# Refining a minibinder against a Brevibacterium aminotransferase

The starting design is a 63-residue minibinder that rests its first two helices and its N-terminal loop against an aspartate/tyrosine/aromatic aminotransferase from Brevibacterium. All structures and substitution effects here come from computation, not experiment.

Target sequence: MDAVAVLHDMLTRPFQVCRRVLDGISTDDLNAHLADGTNSIAWLLWHTGREADVQLAALTSAPEVWTEQSFHARLGLPAEGFGLGQSAEEAAGIRIDDPEVLGDYLAAVEDEMTAYLRGLDAADLDDVIDEYDGQPITHGVRLVSIIDDAAQHAGQRRSSGAHSDGMPHVHNPAGASGTGILVPTDRNRARRR

Starting design: MILTAEELQQIFARQLKRGGQTPEQIDSFIRGLYAIARAYYPDEAPKTLEEFRARMEELVAEL

Predicted structure:
Amino acid sequence: MDAVAVLHDMLTRPFQVCRRVLDGISTDDLNAHLADGTNSIAWLLWHTGREADVQLAALTSAPEVWTEQSFHARLGLPAEGFGLGQSAEEAAGIRIDDPEVLGDYLAAVEDEMTAYLRGLDAADLDDVIDEYDGQPITHGVRLVSIIDDAAQHAGQRRSSGAHSDGMPHVHNPAGASGTGILVPTDRNRARRR
Amino acid sequence: MILTAEELQQIFARQLKRGGQTPEQIDSFIRGLYAIARAYYPDEAPKTLEEFRARMEELVAEL
Repeated sequence: MDAVAVLHDMLTRPFQVCRRVLDGISTDDLNAHLADGTNSIAWLLWHTGREADVQLAALTSAPEVWTEQSFHARLGLPAEGFGLGQSAEEAAGIRIDDPEVLGDYLAAVEDEMTAYLRGLDAADLDDVIDEYDGQPITHGVRLVSIIDDAAQHAGQRRSSGAHSDGMPHVHNPAGASGTGILVPTDRNRARRR
Repeated sequence: MILTAEELQQIFARQLKRGGQTPEQIDSFIRGLYAIARAYYPDEAPKTLEEFRARMEELVAEL
């Protein structure tokens, strides 16, 4: 199995989790809020899709699936933003009355990432695409960061607290996401989006 | 409505019960659900993956 095939396998797992949460879920359950009172299950799934979509679009200089395929309009949600820097009111306002359309969005984002990965070979992963603190950032490192953020589903609140400091997080040179749970950060530079 | 940890776990168990998954897919799903439960309910949710898996299996069996 080559490195691109590994990335593809890693990509599918968070999207399978999201699809399974959505399958047959009632709209009441989908829009129920978690312990922080602002984020709902809908918010988590929307944020997972949006974060991956935004980061892939930035990596490829292409339009986001969200607006290019009119999912924002189909779901009645803002065209911009993916949760970072949201007020509590904005986060609470993420409500999804059609879990099937949300599922279609997540599938479309996964399809775009899959199509991008299929266009790469293993040598493309070593291409330097950026630099952080004097260290090159390769295609492969950026893709791992995007997929890892989706796998954690941004499970941290925007403010610090027990969630954000629960595990050591080693900051990779791509930046720090709101998920800084898993590895310690030597430099507190945010991960690139 | 704001979910308690137990209400969230009940929702997760219903979604887990739906079937049609390989053992790898089930493991991946349980790990994802565990991450959510730990992030939002750190004091109430099971503190290890093994305990969380056992709780999910228990709840699924009750459905």

The binder's N-terminus forms backbone hydrogen bonds with target H33. From helix 1, R14 makes a salt bridge with target D29, and Q15 hydrogen-bonds to the target backbone at R20, V21 and D23. From helix 2, F29 covers target V17, R20 and V21, while Y40 lies against target L34, D36, N39 and L44.

## 1. Q15Y/Y40F

This pair is predicted to weaken binding sharply. Tyrosine removes the amide that Q15 offers the target backbone, and phenylalanine lacks Y40's hydroxyl, the likely partner of target N39. No reliable pose emerges to show which matters, and the starting sequence remains the working design.

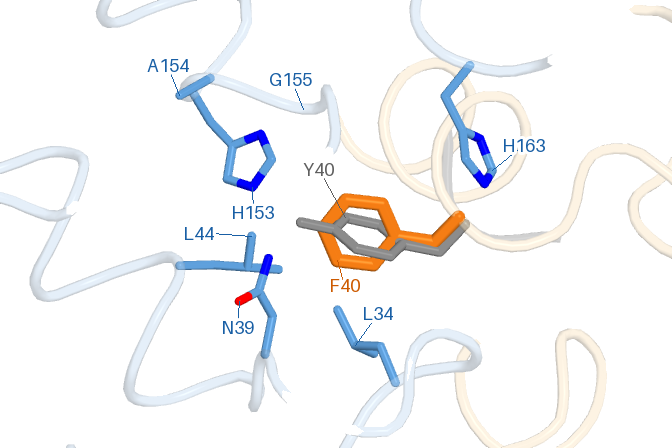
Y40F, overlaid on the earlier pose near target L34, N39 and L44, with the old side chain gray, the new one orange and target residues blue. In every panel, a dashed line is a polar contact in that particular model; the discussion ignores those that don't recur across predictions.

## 2. I36M/A39Q/Y40L

These helix 2 substitutions are predicted to strengthen binding. I36 and A39 only graze the target, whereas M36 reaches target V21, L44, L45 and A154, and Q39 meets target L44 and H153. L40 gives up the hydrogen bond to target N39 and settles against target I41 and L44 as the pose shifts. Together they probably cover this hydrophobic patch better, and all three enter the working design.

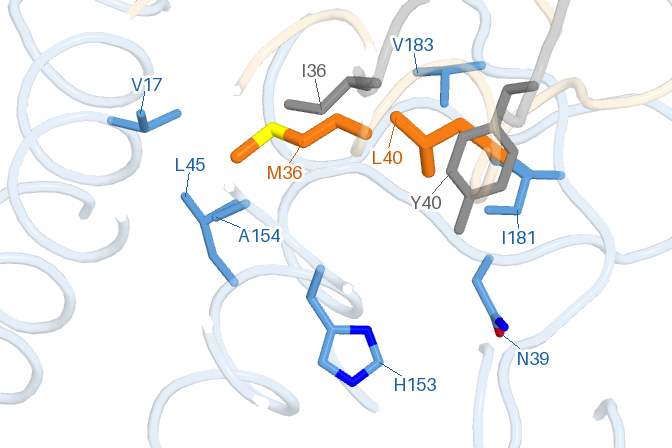
Y40L and I36M with target V17, N39, L45, H153 and A154.

## 3. E7N/L16E/L33F

Predicted binding falls steeply, and the working design stands. E7 has no lasting target contact, L16 only brushes target R20, and L33 skims target V17 and V21. These contacts explain little, and the variant cannot be placed reliably. Changing the leucines may disturb the binder's own packing.

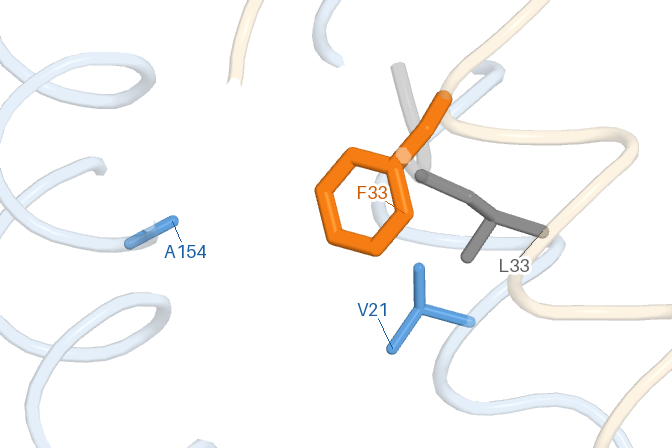
L33F near target V21 and A154.

## 4. I2F/L3F/T4W

This design is expected to bind far more weakly and is dropped. I2 normally rests on target L34 and A35, L3 sits at target A32 and H33, and T4 is free of the target. Three adjacent aromatic rings may hinder the loop's backbone pairing, though no dependable pose confirms this.

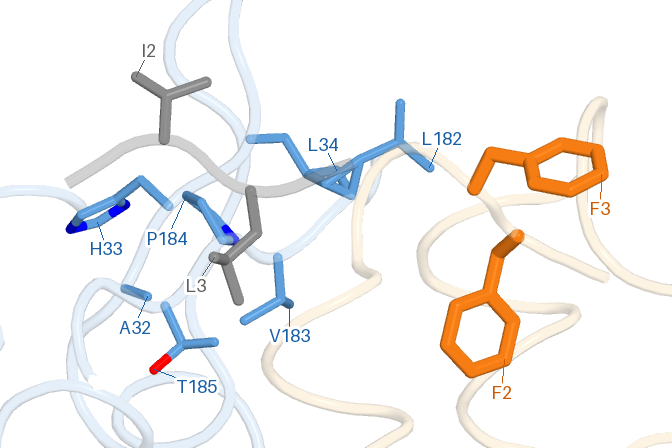
I2F and L3F, overlaid on the earlier pose beside target A32, H33 and L34.

## 5. Q39L/Y41R

Modelled binding weakens greatly, so neither substitution stays. L39 keeps target H153 but trades target L44 for Q152, and R41 touches target L34 where Y41 has no stable contact. Losing the polar amide or placing a charge beside a leucine could each be costly.

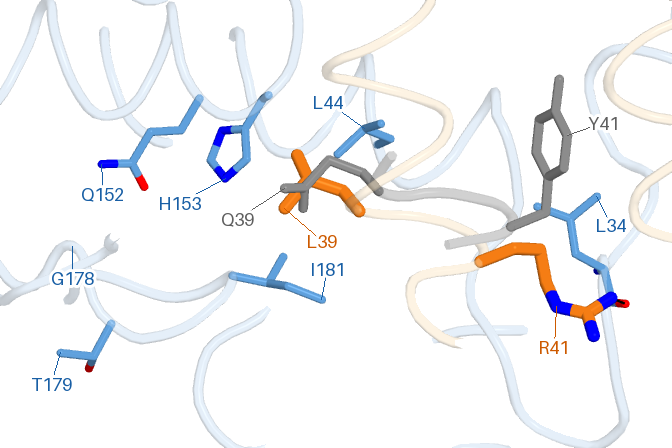
Q39L and Y41R with target L34, L44, Q152 and H153.

## 6. G19N/Q25E/S28E

The prediction is stronger binding. G19, in helix 1, scarcely reaches target R20, but N19 lies against it and hydrogen-bonds to its backbone. In helix 2, E25 gains a hydrogen bond to that arginine through its own backbone, while E28 remains peripheral, near target R13, Q16 and V17. Added negative charge plausibly suits these arginines, although no new salt bridge appears. All three are carried forward.

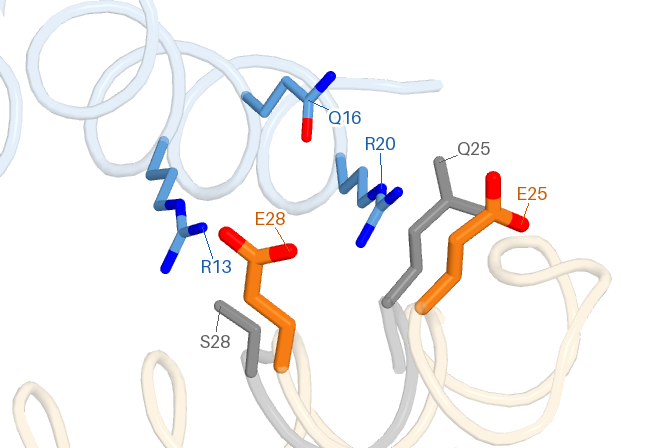
S28E and Q25E near target R13, Q16 and R20.

## 7. L3M/E25F/F29R

A large loss of binding is predicted, leaving the working design unchanged. M3 alters the residue beside target A32, F25 removes an acid near target R20, and R29 puts positive charge where a ring covered target V17, R20 and V21. That last change looks chemically unfavorable, but the pose is too uncertain to assign blame.

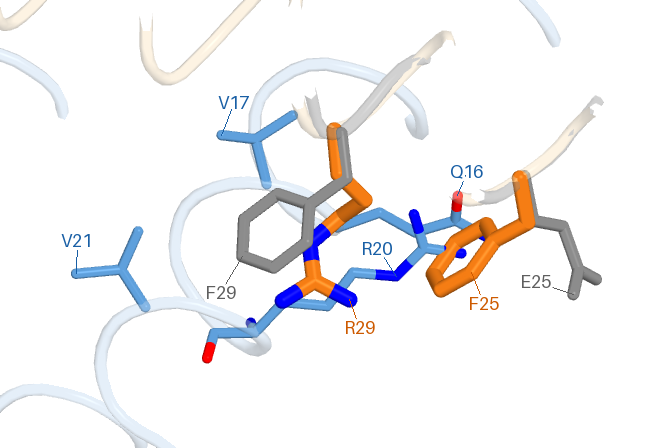
F29R and E25F, overlaid on the earlier pose by target V17, R20 and V21.

## 8. L3E/E28D

Predicted binding is essentially unchanged, and the pair is not adopted. E3 loses leucine's contacts with target A32 and H33, and M1 also lets go, while I2 picks up target A32. D28 stays acidic and peripheral. The N-terminal contacts seem able to rearrange at little net cost.

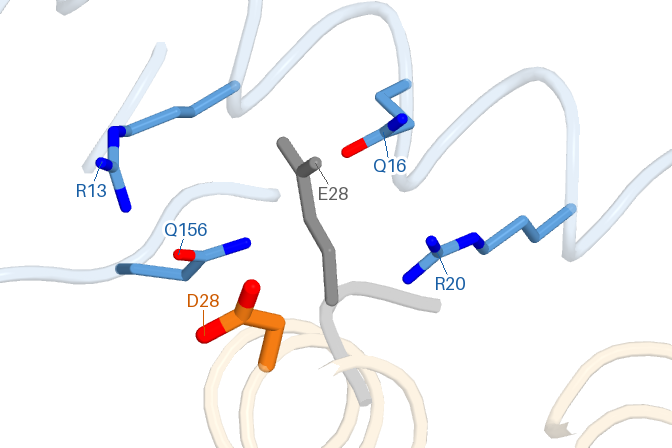
E28D near target R13, Q16 and R20.

## 9. Q15H/E25D

These substitutions are predicted to weaken binding severely and are discarded. The binder takes a different pose, with H15 against target M10 and D25 out of contact. Q15's backbone partners on the target and E25's bond to target R20 are lost. Histidine may be unable to mimic glutamine's flexible reach.

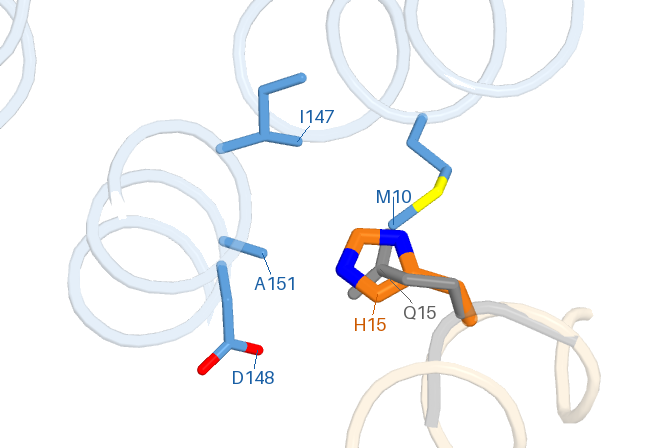
Q15H near target M10, I147 and A151, with the old binder overlaid on the new pose.

## 10. L8R/E25R/L40I

Computed binding is much weaker, and the working design holds. R8 keeps target L34 and adds a hydrogen bond to the backbone of target H33. R25 retains its backbone bond but brings like charge close to target R20, a plausible penalty. Beta-branched I40 keeps target I41 and L44 but loses N39 and S40.

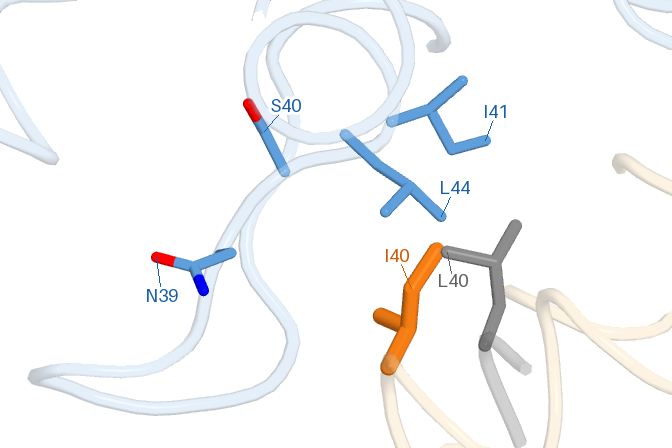
L40I with target N39, S40, I41 and L44.

## 11. E28Q/L40R

This pair is predicted to weaken binding substantially and is set aside. Q28 remains marginal but removes a negative charge near the target's arginines. R40 touches target N39 and L44 yet loses S40 and I41, and binder F12 and Q39 also lose packing. A charged group probably fits this hydrophobic patch poorly.

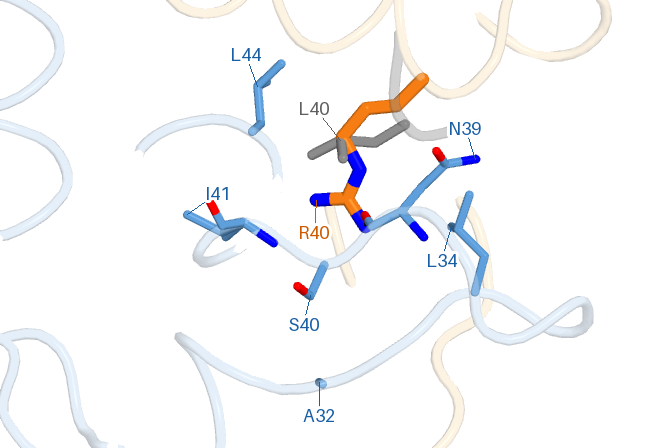
L40R with target N39, S40, I41 and L44.

## 12. I2T/R38K/Y41M

Expected binding hardly moves, so the working design stays. The smaller T2 keeps target A35 but loses L34. K38, like R38, makes no lasting contact, and M41 rests on target L34 as Y41 now does. These positions appear to tolerate such changes.

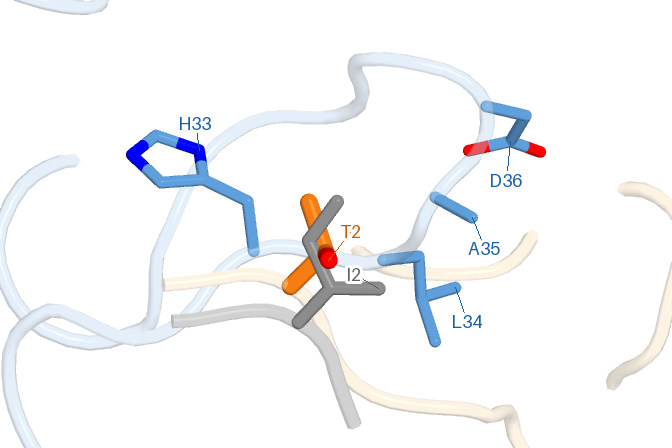
I2T beside target H33, L34, A35 and D36.

## 13. M1F/R14L/F29Y

Predicted binding drops drastically, and none is kept. F1 replaces a flexible side chain at target D28 and A32, L14 cannot form the salt bridge to target D29, and Y29 adds a hydroxyl near target V17 and V21. Without a credible pose, their effects cannot be separated.

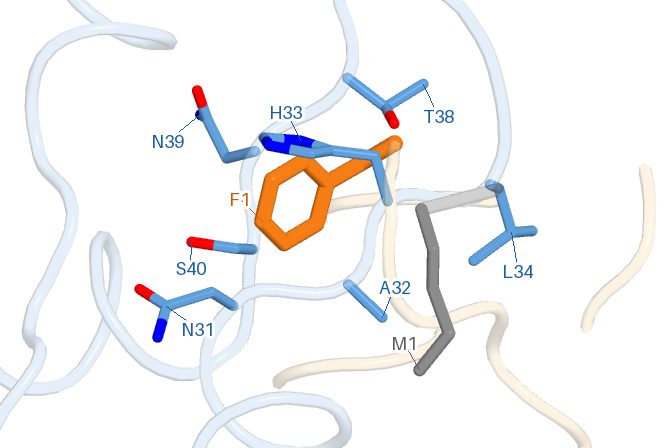
M1F, overlaid on the earlier pose near target A32, H33 and L34.

## 14. L3Y/L8Y/G32S

The design is predicted to bind about as well as before and is not taken up. Y3 adds a hydrogen bond to target D29, Y8 leaves target L34 and bonds to the backbone of target I41, and S32 bonds to target Q156. Meanwhile, F12 loses target I41 and E25 loses its bond to target R20. New hydrogen bonds need not bring a net gain, perhaps because they replace bonds to water.

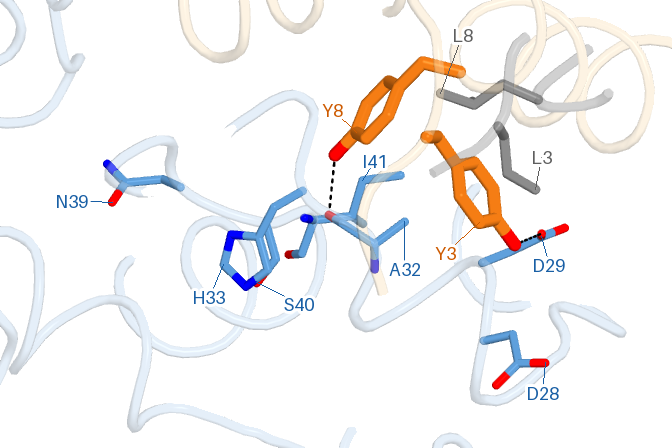
L3Y and L8Y with target D29, A32, H33 and I41.

## 15. I2T/G20A

This pair is predicted to strengthen binding and joins the working design. T2 again keeps only target A35, and A20, like G20, has no steady contact. Nearby, Q15 gains target I25, N19 bonds to the backbone of target D23, and R18 shifts its backbone partner from target D23 to G24. Design 12 included I2T without a gain, hinting that alanine steadies the loop after helix 1, but neither substitution is tested alone.

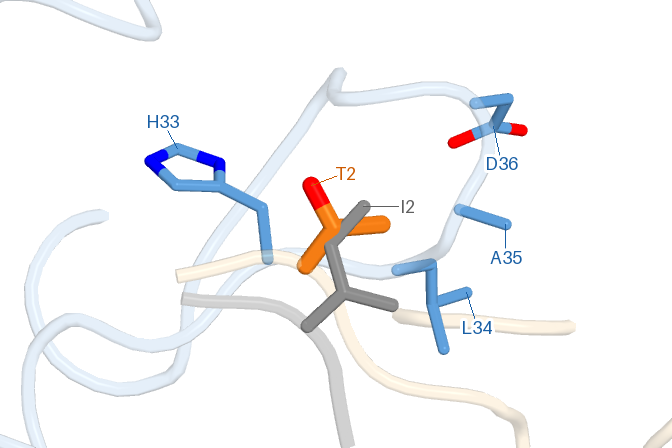
I2T with target H33, L34 and A35.

## The final design

The best design carries I2T/G19N/G20A/Q25E/S28E/I36M/A39Q/Y40L. It has a confidently modelled interface and is predicted to bind far more strongly than the start.

Final sequence: MTLTAEELQQIFARQLKRNAQTPEEIDEFIRGLYAMARQLYPDEAPKTLEEFRARMEELVAEL

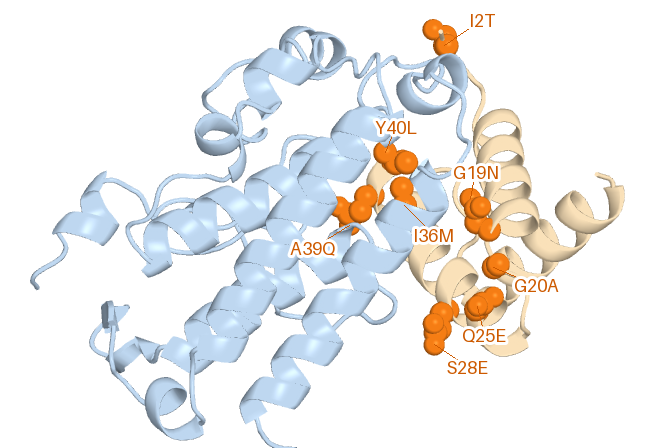
The final complex, with the target pale blue, the binder pale orange and side chains that differ from the start as orange spheres.

## What this target wants

The predictions favor flexible hydrophobic side chains at binder positions 36 and 40 over target V21, I41 and L44, with Q39 against target H153 and F29 over target V17, R20 and V21. They favor amides at binder positions 15 and 19 for the target backbone from R20 to D23, R14 opposite target D29, and acids at binder positions 25 and 28 near the target's arginines. The binder's N-terminus pairs with target H33 through its backbone and tolerates some side-chain variety.

Designs with rings at binder position 15, arginine at 25, 29 or 40, or a run of N-terminal aromatics are predicted to bind much more weakly. Because substitutions always come in groups, these preferences remain inferences.